# Reading a minibinder interface, edit by edit

A phenylalanine on a target helix, with other aromatic rings nearby, is the landmark of this site. The target is cytokinin riboside 5'-monophosphate phosphoribohydrolase from Actinomycetota, and the binder is a 94-residue helical miniprotein. All structures and binding effects here are computed, not measured.

Target sequence: MTVCVFCASKDGVNEDIQQLAKELGKQIAGNGLRLVYGGAQVGLMGLVADAALENNGDVIGVIPKTLAQREIAHPRITSLVVTANMHERKEKMYDLADAFIALPGGMGTLEEIFEAATWTKLGMHTNQTYKPVVLLDNGKFWKDIISFLDFQVSAGFVSKESREIVLSASTVNEAIRLAIEISAVRS

Starting binder: SKREELMKKLKEVLKELVENDENFKKYMKKLGKVFMELAKVSKTKEEYREIYDELKKYAKKLAEKYEKDENSQKILVKGAALMWMASSLKAYIN

Modelled complex:
């Protein structure tokens, strides 16, 4: 089973979020799961990948040619897939994954979250596989977005089925449990 | 036409939502309503592409604002809304 992690490549994220990234990488590997991520050596991406590798995890990075120098492709991961562009990067990451976990991030991370969730909603994944998206934080970062998603349901703009694709977790163990259980039952 | 009126409303609501911090819930409700009405009257790839391009245009403006005001939750919530709407159209334009 493969879990794809969405997170920023940027430095300067607070220590609590850095610790979540390290714990996530460790626990993905410790549960015998394969990690797929953006392929970068630095930032939260690097922390997740390094923690998985330190715990003997299988790590696949997917990085576009156009960003490989800027994000600095990770030299020690198990496998690196180089794509022609960002569109192919995202498609490859989605295809390899059975579930997604997103760490706190910016607008690029949001794009990945909702594109992946929409692919699940519309049956666009290979064999129409149901792939959940879990928002992982320390209980604070995703709070307002989660409230907004709930508001969309109560206001009638988003169906209950669509809302259920995007889950939340305040611990790494909860996030991994949701990813494994939902992808196994709904597939 | 009705679709042209709805496109004008979409552009107006998007501008207000992105450029102003006041009345967030009001403009989010207006955006959701206009988007749903537009989806009902749109039929061609080009018509869906037009809606998608407007949403992406303002999502890009939000991304630029976010670079200047990192960790702004208001900008992220607006971004989440626009990105989810734009993603829902991707299947119709590809």

The binder's fourth helix lies along a hydrophobic stretch of the target that includes Met107, Leu110, Phe114 and that landmark, Phe148. Its second helix reaches target Phe151 and Phe157, and its third meets target Met107 and Glu111. Every edit is in the binder. Each variant is made from and compared with the parent sequence, the best design so far, which is replaced only when a variant improves on it.

## 1. p.Leu62Ala/p.Val77Thr

The predicted affinity of this variant comes out far behind the parent sequence. Binder Leu62 only grazes target Met107, whereas Val77 nestles against target Asp144, Ile145 and Phe148. Threonine has valine's shape but brings a hydroxyl into mostly greasy surroundings, and alanine removes bulk that may support the binder's fold. No reliable complex emerges, so either could be responsible.

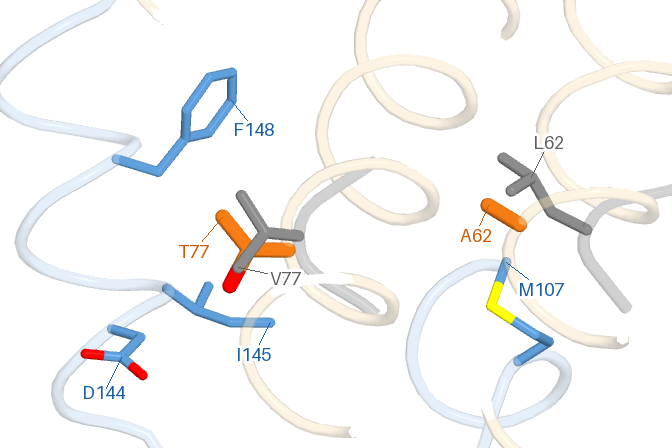
The p.Leu62Ala/p.Val77Thr edits near target Met107, Asp144, Ile145 and Phe148, with old side chains in gray, new ones in orange and target residues in blue. These views use one predicted model apiece and draw its polar contacts as dashes; a bond that most other predictions lack is treated as absent in the text.

## 2. p.Gly32Ala/p.Met83Phe

Predicted affinity is maintained. Binder Ala32 rests on target Phe157, which glycine scarcely reaches. Phe83 keeps methionine's contacts with target Met107, Leu110 and Glu111 and adds Phe114. There appears to be room for a ring here, but the extra contact brings no net gain, and the parent sequence stays.

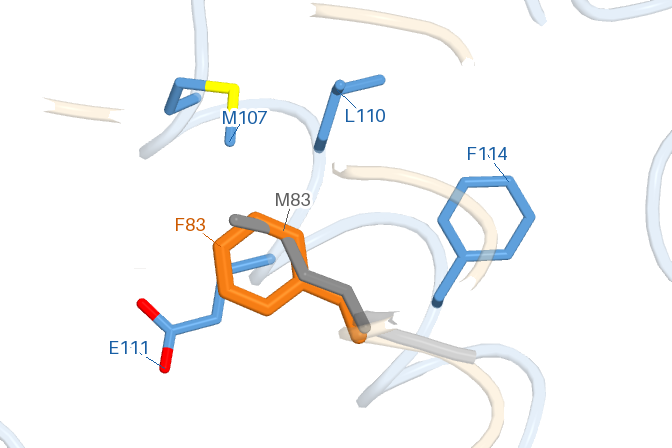
The p.Met83Phe edit beside target Met107, Leu110, Glu111 and Phe114.

## 3. p.Lys33Asn/p.Ala63Arg

Following these edits, the complex shows impaired binding in the model. Binder residue 33 brushes target Phe157 both before and after. Arg63 keeps alanine's contact with target Met107 and adds a salt bridge to Glu111, while binder Lys29 leaves target Phe151. Binder Lys56 already pairs with Glu111 in the parent sequence, so another positive charge may offer too little to repay the lost packing.

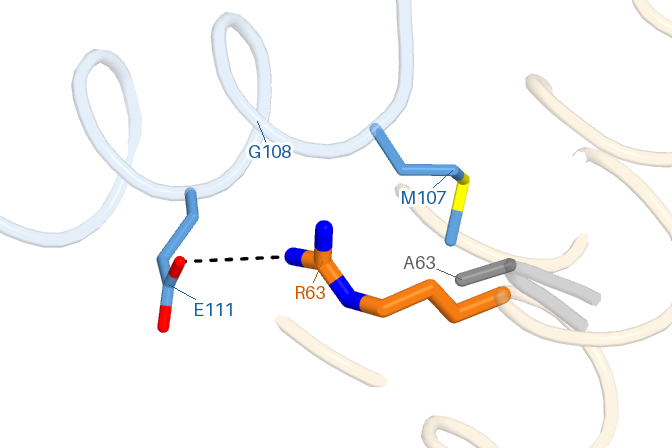
The p.Ala63Arg edit with target Met107, Gly108 and Glu111.

## 4. p.Val77Asn/p.Ala80Met

This variant falls far behind in predicted affinity, and the model cannot place it with confidence. In the parent sequence, binder Val77 meets target Asp144, Ile145 and Phe148, and Ala80, a helical turn along, sits against target Phe114. Burying an amide could be costly, as could forcing methionine into an alanine-sized space. The pair does not separate these possibilities.

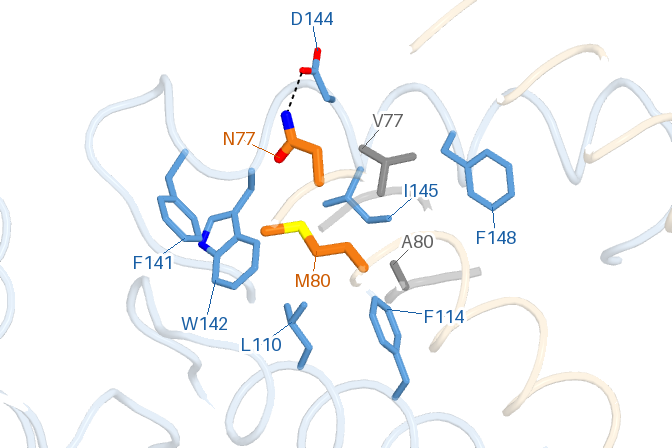
The p.Val77Asn/p.Ala80Met edits amid target Leu110, Phe114, Asp144, Ile145 and Phe148.

## 5. p.Met83Tyr/p.Trp84Ile

Predicted affinity increases, and this variant becomes the parent sequence. Binder Tyr83 covers target Met107, Leu110 and Glu111 as methionine does, with a ring suited to the hydrophobic pair and a hydroxyl compatible with a polar edge. Ile84 keeps target Phe114 but gives up tryptophan's reach to Leu149 and Val158. The contacts alone do not explain the gain; perhaps moving the bulk from 84 to 83 lets the helix sit more comfortably.

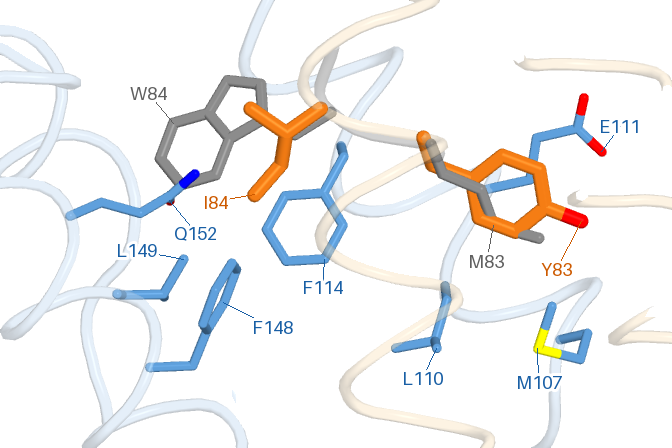
The p.Met83Tyr/p.Trp84Ile edits facing target Met107, Leu110, Glu111, Phe114 and Leu149.

## 6. p.Lys29Val/p.Ser88Ile

With these edits, the modelled complex shows improved binding, and both are carried forward. Binder Val29 takes over lysine's place on target Phe151, offering the ring a compact, uncharged surface. Ile88 lightly touches target Thr118, as serine does, and also Lys121.

Elsewhere, binder Ala80 gains target Phe148, and binder Lys90 hydrogen-bonds to target His87, though it also nears the like charge of the target's own Lys90. A subtle reseating may be the benefit, but neither edit can take sole credit.

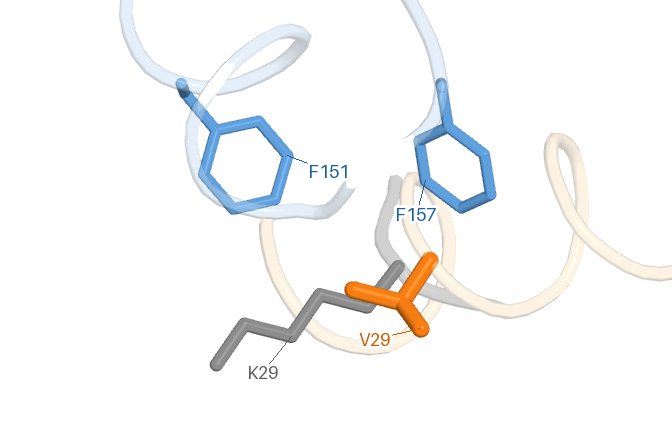
The p.Lys29Val edit next to target Phe151 and Phe157.

## 7. p.Met28Gln/p.Ser87Ala

Set against the new parent sequence, predicted affinity comes out far behind. Binder residue 87 touches target Thr118 either way. Gln28, however, abandons methionine's place on target Phe148 for Phe151, while binder Val29 and Lys33 lose target Phe151 and Phe157, respectively. Binder Phe24 and Ile84 pick up Phe148, evidently without compensating. The likelier culprit is the amide, a poor substitute for methionine against an aromatic ring.

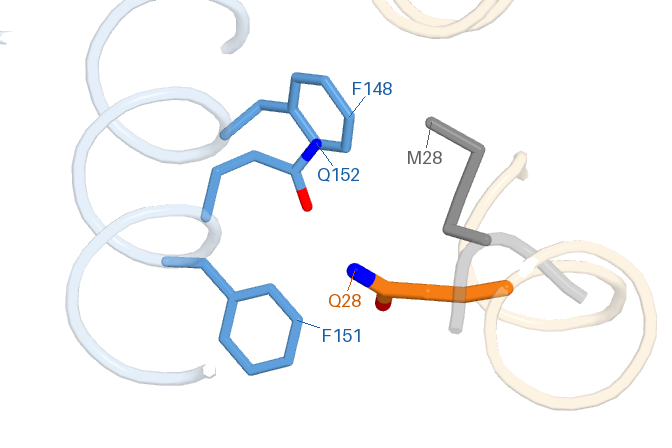
The p.Met28Gln edit among target Phe148, Phe151 and Gln152.

## 8. p.Lys25Met/p.Tyr83His

Predicted affinity decreases sharply. Binder Met25 stays on target Phe151, as lysine does, but His83 retains only target Glu111, letting go of Met107 and Leu110. Binder Val29, Lys33 and Ala80 also lose contacts with the target's phenylalanines. Histidine is smaller and more polar than tyrosine and plausibly covers this patch poorly, although the edit at 25 may contribute.

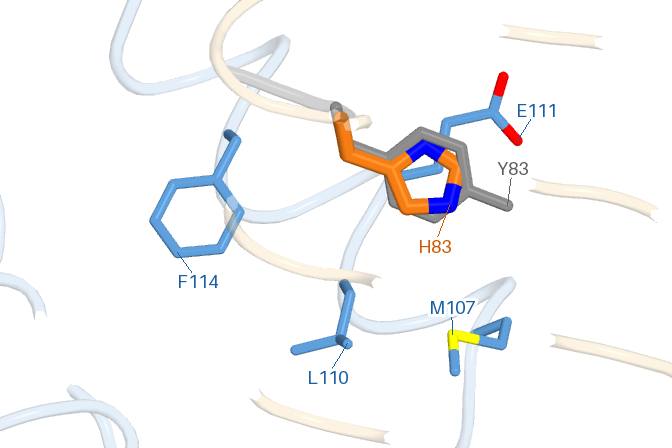
The p.Tyr83His edit with target Met107, Leu110, Glu111 and Phe114.

## 9. p.Glu50Lys/p.Ser87Ala

Following this pair, predicted binding is essentially unchanged, so the parent sequence stands. Binder residue 50 has no consistent target contact with either charge, and Ala87 sits on target Thr118 just as serine does. The hydroxyl looks dispensable, which points to p.Met28Gln as the trouble in variant 7.

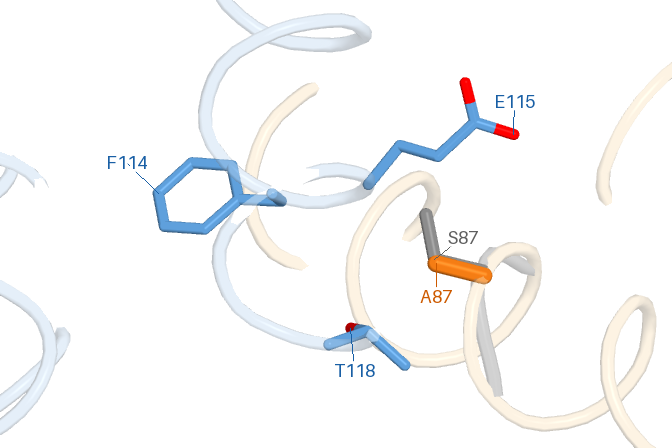
The p.Ser87Ala edit near target Phe114, Glu115 and Thr118.

## 10. p.Met28Gln/p.Asn94Gln

This variant trails far behind in predicted affinity. At the binder's tip, Gln94 skims target Met124, where asparagine has no lasting contact. Gln28 again leaves target Phe148, now touching Phe151 and Phe157 and hydrogen-bonding to Gln152. Binder Phe24 gains Phe148, but Val29, Lys33 and Met36 lose their aromatic partners. The repeat suggests that Met28 holds the second helix in position, and that a hydrogen bond cannot replace it.

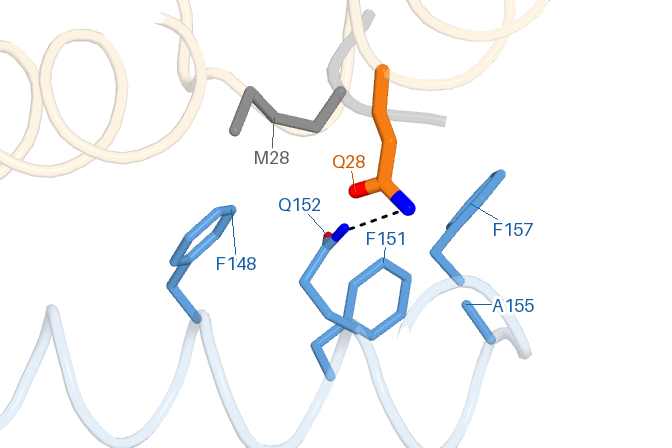
The p.Met28Gln edit with target Phe148, Phe151, Gln152 and Phe157.

## 11. p.Lys25Leu/p.Val77Leu

Predicted affinity drops steeply, with no dependable binding arrangement to inspect. In the parent sequence, binder Lys25 lies on target Phe151 and Val77 on target Asp144, Ile145 and Phe148. Leucine keeps 77 hydrophobic but is longer and branches farther out, so shape may matter. Lys25 is also replaced in variant 8, however, and its loss remains a competing explanation.

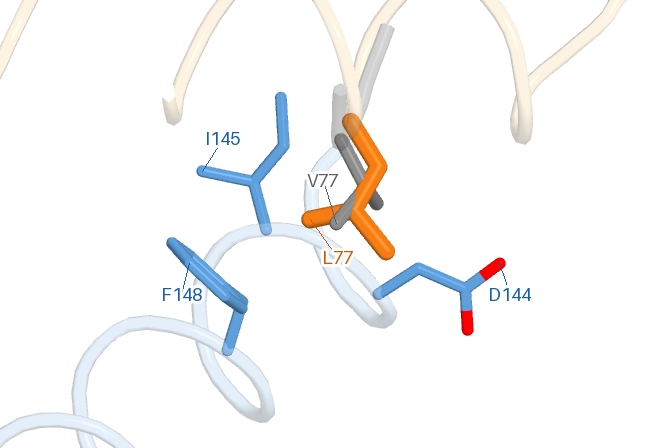
The p.Val77Leu edit against target Asp144, Ile145 and Phe148.

## 12. p.Lys56Glu/p.Ala91Glu

After these edits, the modelled complex shows greatly impaired binding. Reversing the charge at binder 56 removes the salt bridge to target Glu111. Glu91 shifts from alanine's partner, target Met124, to Leu122, which offers nothing to a carboxylate. Binder Lys90 loses its hydrogen bond to target His87, and Lys33 and Ala80 lose packing. Both new charges look poorly matched to their surroundings.

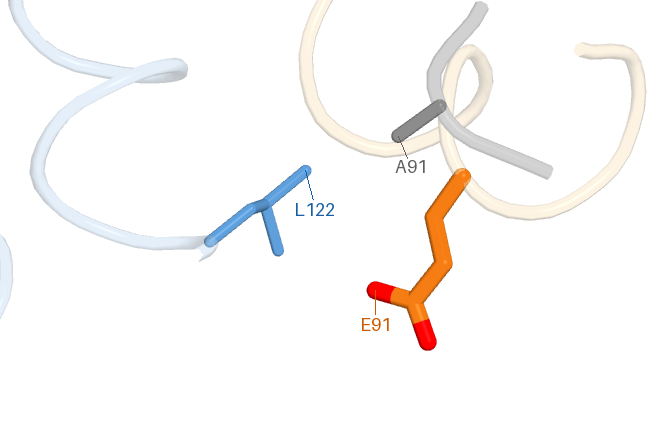
The p.Ala91Glu edit beside target Leu122, with the old binder laid onto the new pose.

## 13. p.Ala63Phe/p.Leu76Trp

Here predicted affinity lands far behind the parent sequence. Binder Phe63 still touches target Met107, but Trp76 keeps only Phe141 from leucine's pocket of target Gly106, Met107, Leu110 and Phe141. The Lys56 salt bridge to target Glu111 goes, as does binder Tyr66's contact with target Gly106. New contacts, including a hydrogen bond from binder Gln73 to target Asp144, do not make up for this. The added bulk probably pushes the binder out of position.

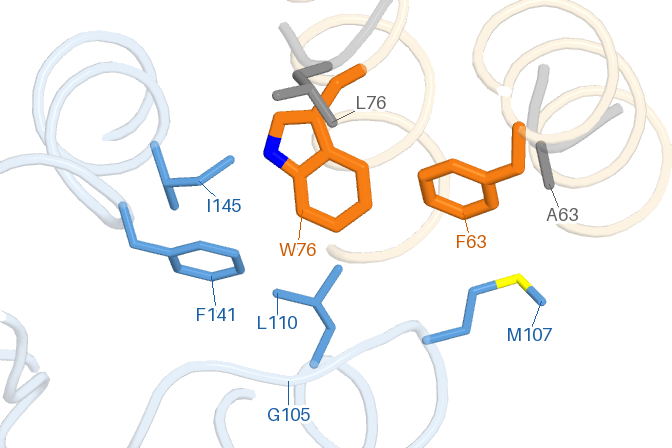
The p.Ala63Phe/p.Leu76Trp edits near target Met107, Leu110 and Phe141, with the old binder laid onto the new pose.

## 14. p.Leu76Phe/p.Tyr83Leu

Predicted affinity holds level, and neither edit is kept. Binder Phe76 preserves leucine's contacts and extends to target Trp142 and Ile145. Leu83 holds target Leu110 and Glu111 but loses Met107, while binder Tyr66 and Ala80 lose target Gly106 and Phe148, respectively. Gains and losses may cancel. Leucine's showing beside histidine's suggests that hydrophobic character matters more at 83 than having a ring.

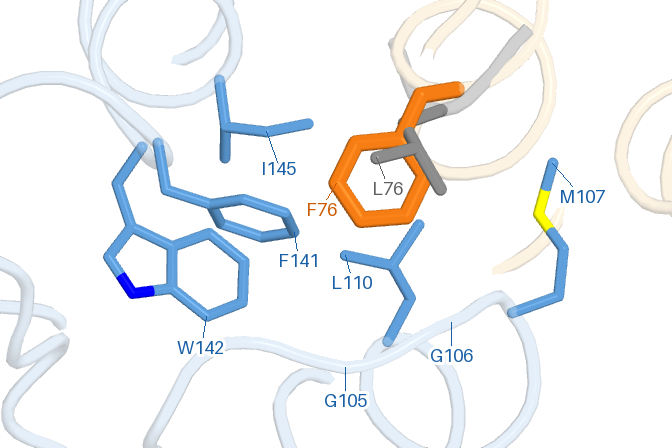
The p.Leu76Phe edit among target Gly106, Met107, Leu110, Phe141, Trp142 and Ile145.

## 15. p.Leu76Tyr/p.Gly79Ala

The complex shows unchanged binding in the prediction, leaving the parent sequence in place. Binder Tyr76 fills the same pocket as phenylalanine and hydrogen-bonds to the backbone of target Gly105 and Gly106. Ala79 rests on target Met107, which glycine only brushes. Binder Phe24 gains target Phe148, and Ala80 swaps that ring for Leu110, but Val29 and Tyr66 lose contacts. The pocket seems to accept a single ring, with no net reward here.

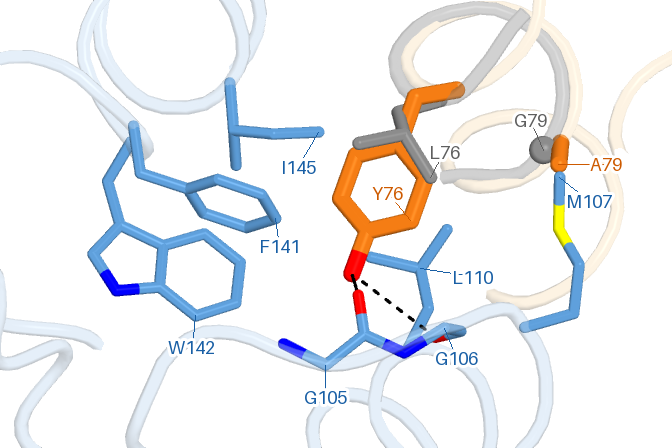
The p.Leu76Tyr/p.Gly79Ala edits with target Gly105, Gly106, Met107, Leu110 and Phe141.

## 16. p.Gly32Trp/p.Ala63Ser

This variant comes out even in predicted affinity and is not adopted. Binder Ser63 keeps alanine's contact with target Met107, consistent with a position that suits small residues. Trp32 lies on target Phe157, which glycine hardly reaches. Binder Val29 moves to that ring from Phe151, while Lys33 and Met36 lose it. Tryptophan seems to replace existing packing more than add to it.

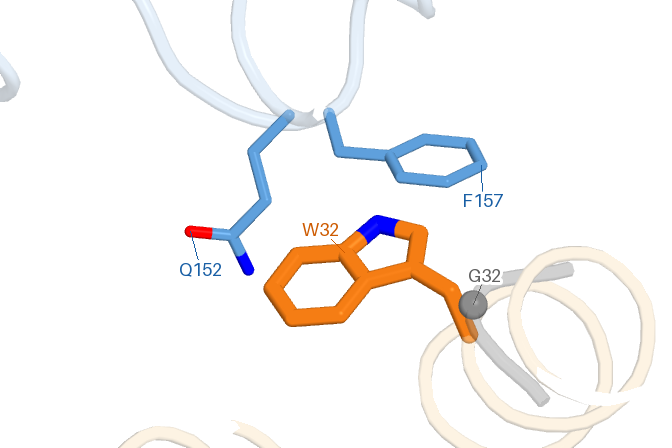
The p.Gly32Trp edit beside target Gln152 and Phe157.

## 17. p.Lys33Gln/p.Met36Gln

Predicted affinity is maintained, so the parent sequence stays. Both binder glutamines keep their predecessors' contact with target Phe157, and Gln36 adds a hydrogen bond to the backbone of target Gly156. Compare position 28: the same methionine-to-glutamine swap is tolerated here, probably because at this edge of the interface the side chain can touch the ring while satisfying its amide.

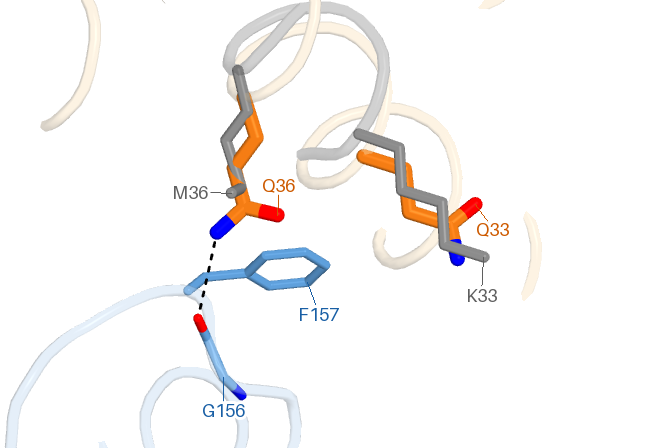
The p.Lys33Gln/p.Met36Gln edits near target Gly156 and Phe157.

## 18. p.Val77Ile/p.Ala91Gln

Following these edits, predicted binding is severely impaired, and no convincing complex forms in the model. Isoleucine adds just one carbon to binder Val77, against target Asp144, Ile145 and Phe148, while glutamine replaces the small Ala91 on target Met124. Every variant altering 77, polar or larger, loses a reliable placement, which suggests a tight hydrophobic fit. Each carries a second edit, though, and both variants altering 91 also fare badly.

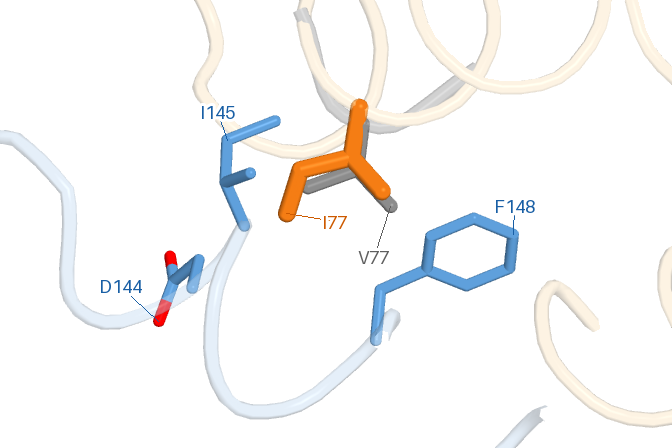
The p.Val77Ile edit by target Asp144, Ile145 and Phe148, with the variant laid onto the earlier design's pose.

## What this target wants

The best design is variant 6, carrying p.Lys29Val/p.Met83Tyr/p.Trp84Ile/p.Ser88Ile. Its predicted binding is far better than the starting binder's, and its interface is modelled with confidence.

Final binder: SKREELMKKLKEVLKELVENDENFKKYMVKLGKVFMELAKVSKTKEEYREIYDELKKYAKKLAEKYEKDENSQKILVKGAALYIMASILKAYIN

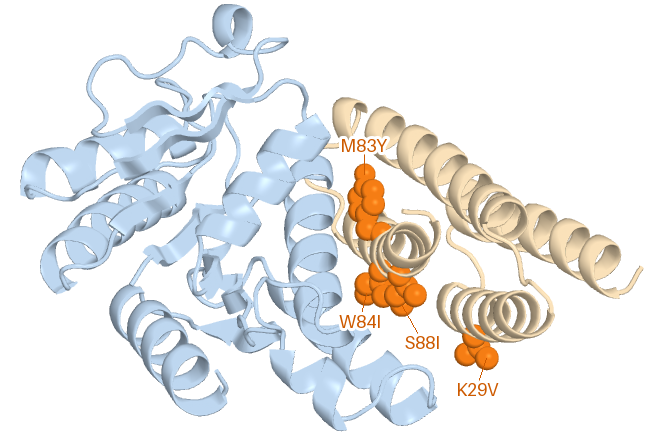
The whole final complex, with the target in pale blue, the binder in pale orange and side chains that differ from the start as orange spheres.

The predictions favor closely fitted hydrophobic packing along the binder's fourth helix. Keep valine at 77 against target Ile145 and Phe148, with a small alanine at 80. Position 76 takes leucine, phenylalanine or tyrosine beside target Leu110 and Phe141. Position 83 wants hydrophobic cover for target Leu110 and its neighbors, with Tyr83 and Ile84 the favored pair.

On the second helix, they favor Met28 on target Phe148 and Val29 on target Phe151, the latter introduced together with Ile88. Around the core, keep binder Lys56 opposite target Glu111, retain Lys25 and Lys90, and stay small at 63 and 91. Binder positions 32, 36 and 87 look more forgiving.

Since the edits come in pairs, the warnings are inferences: avoid glutamine at 28, histidine at 83, combined bulk at 63 and 76, acidic residues at 56 and 91, and changes to Val77. In these predictions, a new hydrogen bond or salt bridge does not pay for disturbed packing on the target's phenylalanines.